# Shaping a nanobody interface with a pentatricopeptide repeat

A tryptophan on a helix marks the binding site of this pentatricopeptide repeat from Pentapetalae, and the starting nanobody rests both CDR1 and CDR3 against it. All structures and shifts in binding described here are computed, and none has been checked by experiment.

Target sequence: MSERSVVSWNSMISCLVQSRRDSEALRLFGEMRVQGFEPSEATVVTVLPVCTRLGAVDIGQWIHSHTDSKGLLEEVVSVGNALVDFYCISGCLELGSSIFKQIPLQKDVVSWNVMISGLAFNGKGQHGVTCLRK

Starting nanobody: DVQLQESGGGSVQAGGSLTLSCTASGLVYRIPVMGWYRQAPGKERELIATILRSGRIIYKDSVQGRFIITRDNTGDNTKSTVTLQMNRLKPEDTAVYYCNTIGENDFTSTWGQGTRVTVSS

Numbering is sequential along each chain, without an antibody scheme. Each trial changes the parent sequence, the best binder so far.

## 1. P32→Y and S109→D

With P32→Y in CDR1 and S109→D in CDR3, predicted binding is reduced. Tyrosine keeps proline's contacts with target W62 and S65 and reaches H66. Aspartate, however, replaces a hydrogen bond to target D58 with a nearby like charge, a plausible source of repulsion.

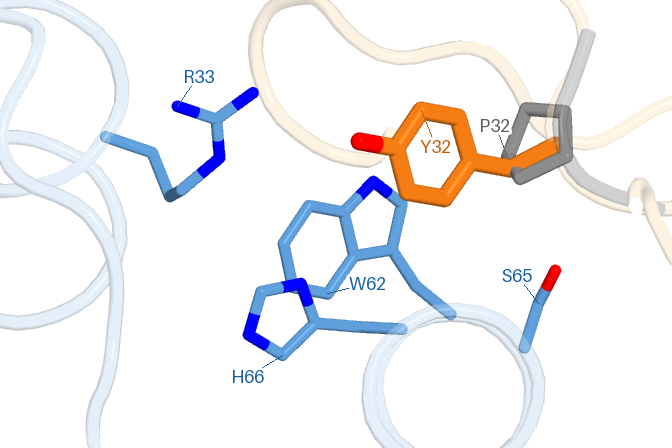
P32→Y beside target W62, S65 and H66, with the old side chain gray, the new one orange and target residues blue. Each close-up shows one of several predicted models, with close polar atoms joined by dashes; some don't hold up in repeat predictions, and the text doesn't count them.

## 2. V33→K and R53→G

V33→K in CDR1 and R53→G in CDR2 are predicted to destabilize the complex severely, leaving no reliable binding geometry. In the parent sequence, valine touches target Q61 and the arginine backbone hydrogen-bonds to target S65. Lysine may bury a charge, while glycine may loosen its loop.

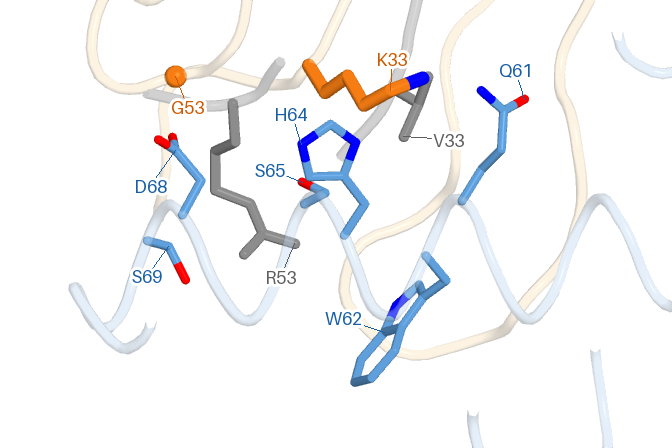
V33→K and R53→G near target Q61, W62 and S65.

## 3. T50→V, I58→Q and F107→Y

Combining T50→V and I58→Q in CDR2 with F107→Y in CDR3 reduces predicted binding. Position 50 stays peripheral, and tyrosine preserves phenylalanine's contacts. Glutamine trades packing against target H64 for a hydrogen bond to S98, perhaps a poor exchange, and binder D61 approaches the similarly charged target E94.

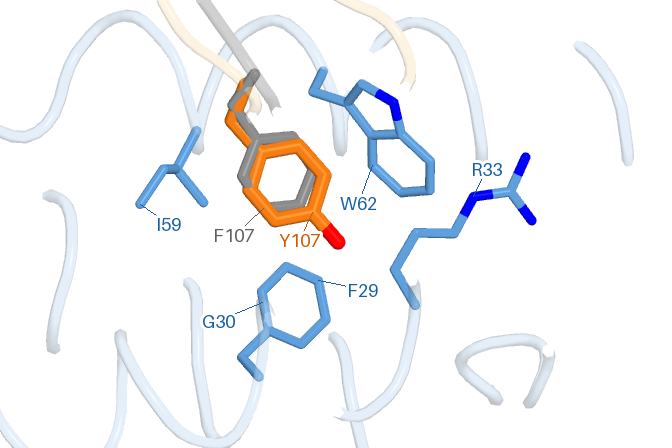
F107→Y among target F29, G30, R33, I59 and W62.

## 4. P32→A and N105→P

With P32→A in CDR1 and N105→P in CDR3, predicted binding is improved, and both changes enter the parent sequence. Alanine keeps the backbone hydrogen bond to target S65 but stops packing against W62, while proline only grazes target R33. Binder E104 also loses its backbone bond to target W62, so the contacts do not explain the gain.

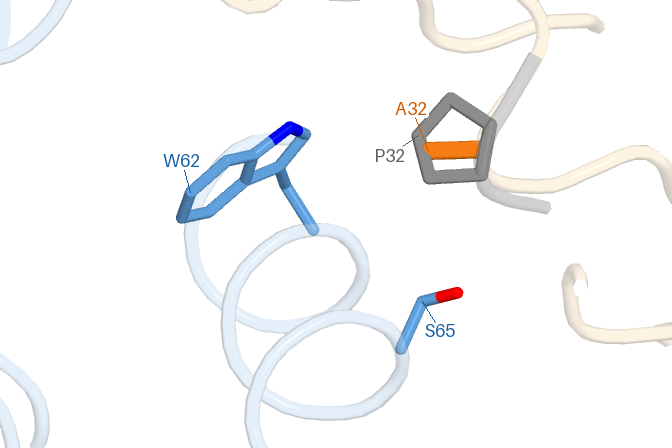
P32→A beside target W62 and S65.

## 5. V33→Q, I102→M and E104→G

V33→Q in CDR1, with I102→M and E104→G in CDR3, sharply reduces predicted binding, and the nanobody cannot be placed with confidence. Valine and isoleucine originally pack against target Q61, isoleucine also meeting D58 and W62, and longer side chains may fit poorly there. Glycine removes the carboxylate that pairs with target R33.

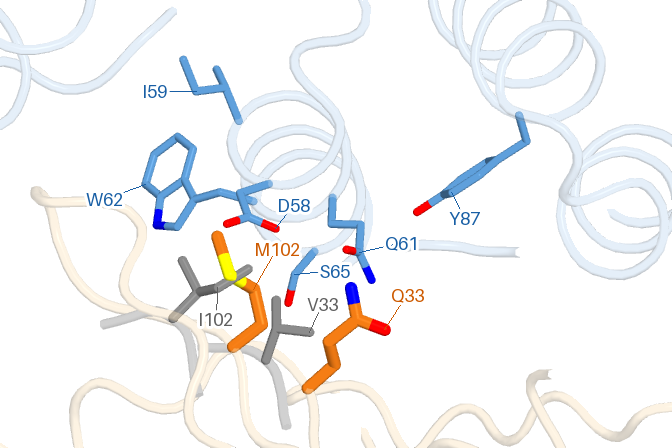
I102→M and V33→Q near target D58, Q61 and W62.

## 6. P105→N and F107→R

The CDR3 changes P105→N and F107→R are predicted to destabilize the complex greatly. Phenylalanine lies against target F29, G30, R33, I59 and W62, whereas arginine engages only G30. Asparagine merely brushes target V34, so little appears to compensate for uncovering a largely hydrophobic patch.

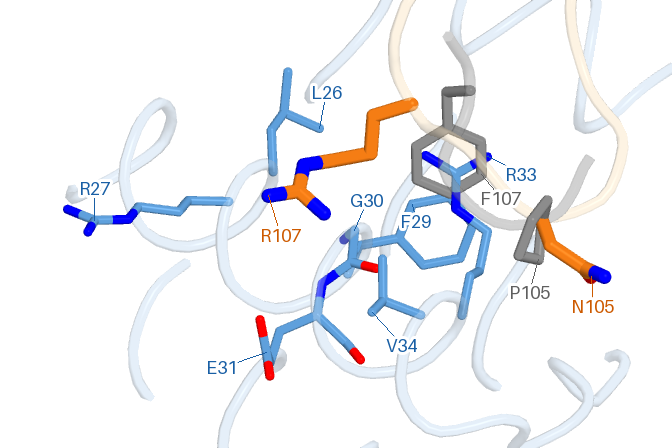
F107→R and P105→N near target F29, G30, R33 and V34.

## 7. S54→F and I58→A

After S54→F and I58→A in CDR2, predicted binding is much reduced. Phenylalanine touches target S69 but cannot make serine's hydrogen bond to D68. Alanine still reaches target L95 but not H64, and binder R53 loses its backbone bond to target S65, suggesting a less securely seated loop.

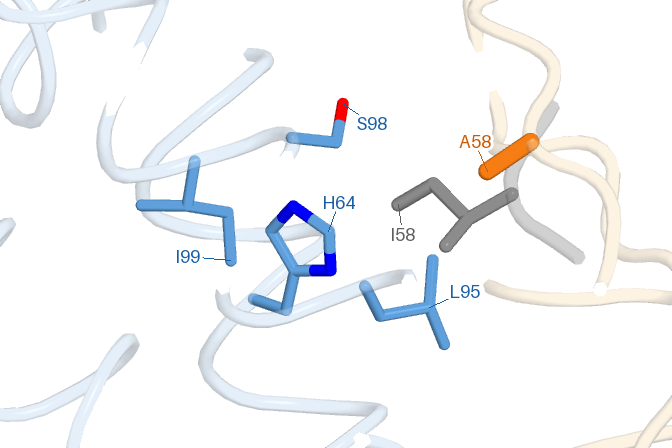
I58→A beside target H64 and L95.

## 8. L52→D and G103→P

L52→D in CDR2 and G103→P in CDR3 strongly reduce predicted binding and yield no dependable model of the complex. Leucine packs against target H64, S65 and D68, where aspartate would probably meet repulsion. Glycine only skims target W62, but proline could distort the backbone there.

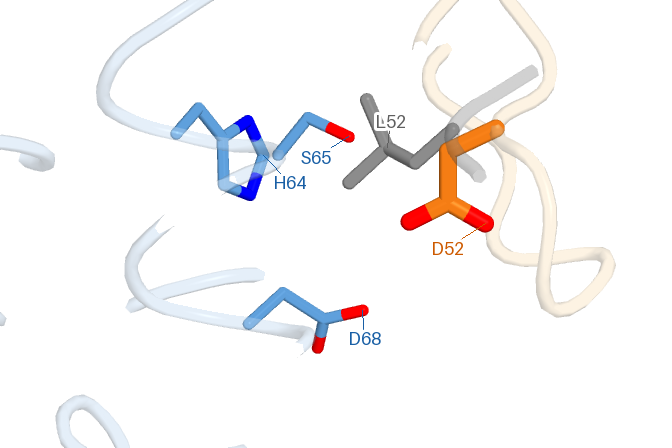
L52→D laid onto the earlier design's pose, beside target H64, S65 and D68.

## 9. S54→R and P105→Y

Together, S54→R in CDR2 and P105→Y in CDR3 are predicted to destabilize the complex. Despite its complementary charge, arginine gives up serine's hydrogen bond to target D68 and settles against S69, as phenylalanine does. This suggests that size matters here. Tyrosine makes only glancing contact with target R33 and V34.

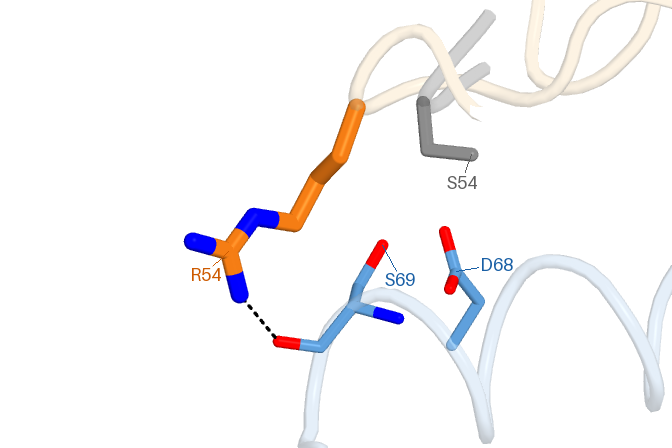
S54→R beside target D68 and S69.

## 10. R53→Y and S109→K

R53→Y in CDR2 and S109→K in CDR3 leave predicted binding essentially unchanged, and neither is retained. Position 53 bonds to target S65 through its backbone, which tyrosine preserves. Lysine packs against target D58 more closely than serine does, but forms no salt bridge.

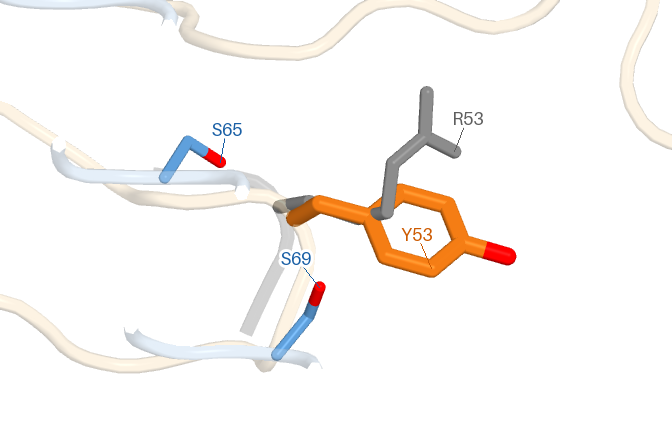
R53→Y beside target S65 and S69.

## 11. L52→V, R56→Y and D106→E

With L52→V and R56→Y in CDR2 and D106→E in CDR3, predicted binding is greatly reduced, and the binder's placement becomes uncertain. Tyrosine cannot reproduce arginine's salt bridges to target D68 and E74, and valine may fall short of leucine's reach toward target H64 and S65. Binder D106 scarcely meets target V34 beforehand.

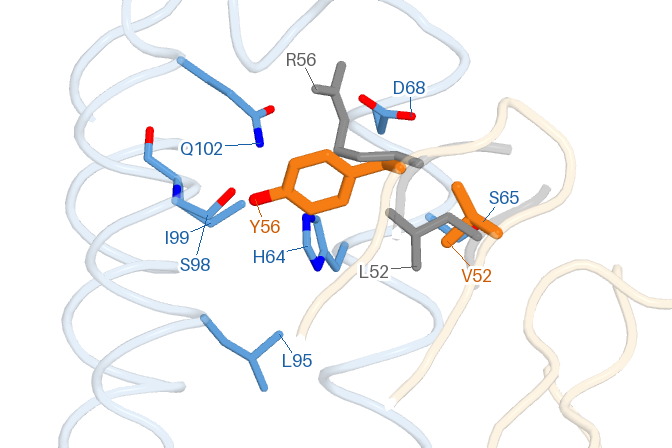
R56→Y and L52→V laid onto the earlier design's pose, near target H64, S65 and D68.

## 12. P105→N, D106→T and F107→R

The CDR3 changes P105→N, D106→T and F107→R are predicted to stabilize the complex, and all join the parent sequence. The nanobody shifts. Previously marginal, positions 105 and 106 now hydrogen-bond to target R33, as does the backbone of 107, whose arginine forms a salt bridge with target E31. Framework Y37 and L47 gain packing against target V57, although Y37 loses its bond to Q61.

Only D106→T separates this variant from trial 6, so threonine makes the difference in this background. It may favor a loop shape that lets polar contacts replace the aromatic packing.

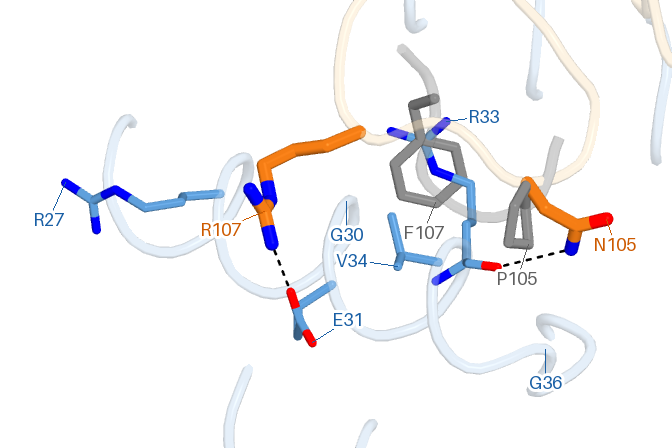
F107→R and P105→N near target G30, E31 and R33, with the old binder laid onto the new pose.

## 13. I58→F, N105→I and S109→P

I58→F in CDR2, with N105→I and S109→P in CDR3, reduces predicted binding drastically, and no trustworthy arrangement emerges. The CDR3 changes remove side chains that hydrogen-bond to the target's R33 backbone and D58. Phenylalanine may also crowd isoleucine's place against target Y87 and L95.

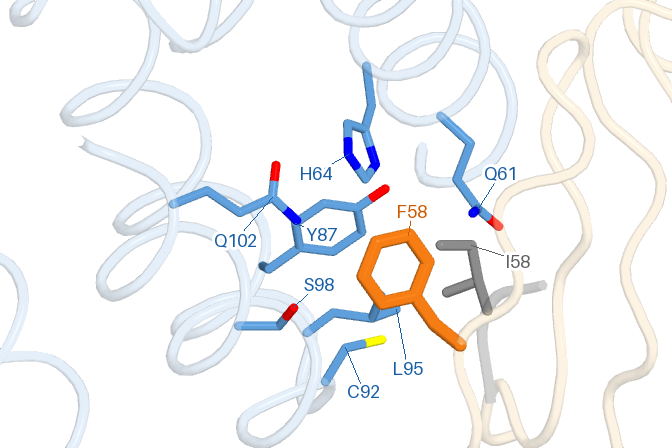
I58→F near target H64, Y87 and L95.

## 14. R53→Y and T106→L

Pairing R53→Y in CDR2 with T106→L in CDR3 is predicted to destabilize the complex markedly. Tyrosine again keeps the backbone bond to target S65, making leucine the likelier cause. Leucine packs against target F29 and W62, while binder residues 105–107 lose their bonds to R33 and the salt bridge to E31.

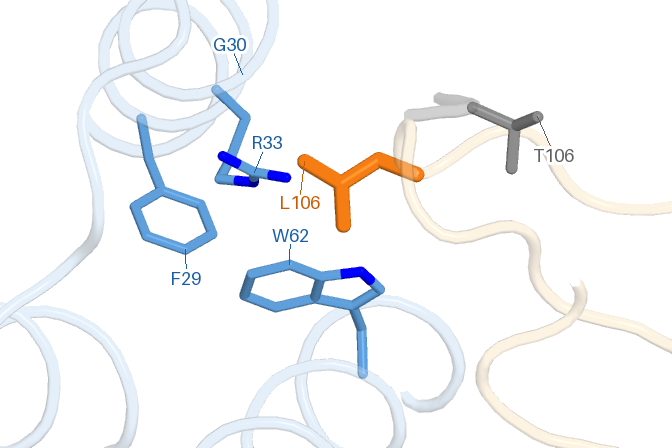
T106→L near target F29, R33 and W62, with the old binder laid onto the new pose.

## 15. A32→R, R53→K and T106→P

After A32→R, R53→K and T106→P, one in each CDR, predicted binding is far lower. Positions 32 and 53 lose their backbone bonds to target S65. Proline, which lacks an amide hydrogen, packs against target F29, R33 and W62, while residues 105–107 lose their bonds to R33 and binder S109 its bond to target D58.

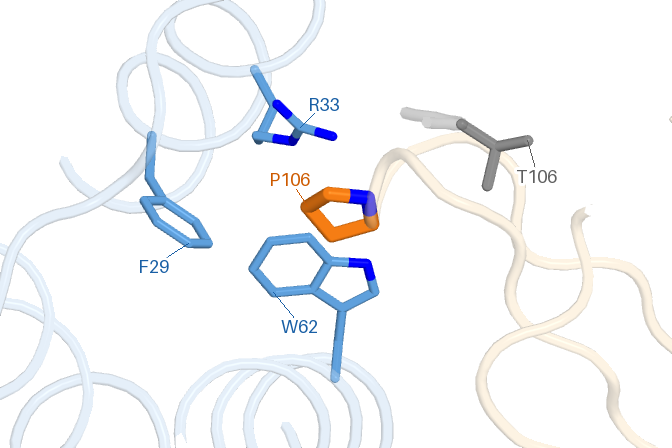
T106→P near target F29, R33 and W62, with the old binder laid onto the new pose.

## What the predictions favor

The best design comes from trial 12. It carries P32→A, D106→T and F107→R, with N105 restored, and its predicted binding is greatly improved over the start, with a confidently modelled interface.

Final sequence: DVQLQESGGGSVQAGGSLTLSCTASGLVYRIAVMGWYRQAPGKERELIATILRSGRIIYKDSVQGRFIITRDNTGDNTKSTVTLQMNRLKPEDTAVYYCNTIGENTRTSTWGQGTRVTVSS

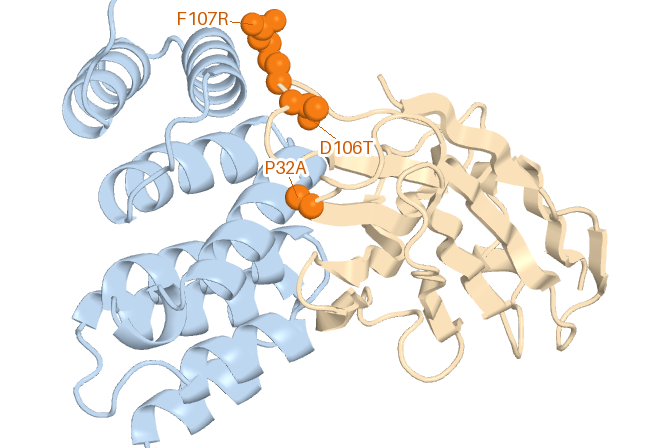
The final complex, with the target pale blue, the binder pale orange and side chains that differ from the start as orange spheres.

The predictions favor aliphatic side chains at the center: binder A32 and I102 against target W62, V33 against Q61, L52 against H64 and S65, and I58 against Y87 and L95. Polar partners surround them, with binder S54 and R56 engaging target D68, S109 bonding to D58, and framework D61 bonding to the target backbone around G91–E94. Binder N105, T106 and R107 work as a unit at target R33 and E31, with arginine favored only alongside threonine.

Because changes come in groups, most individual penalties remain inferences. The predictions nevertheless argue against bulky residues at binder positions 32 and 54, long polar ones at 33, replacing I58, and acids facing target D58 or D68. They also disfavor extra hydrophobic packing at 106 that comes at the cost of the loop's hydrogen bonds.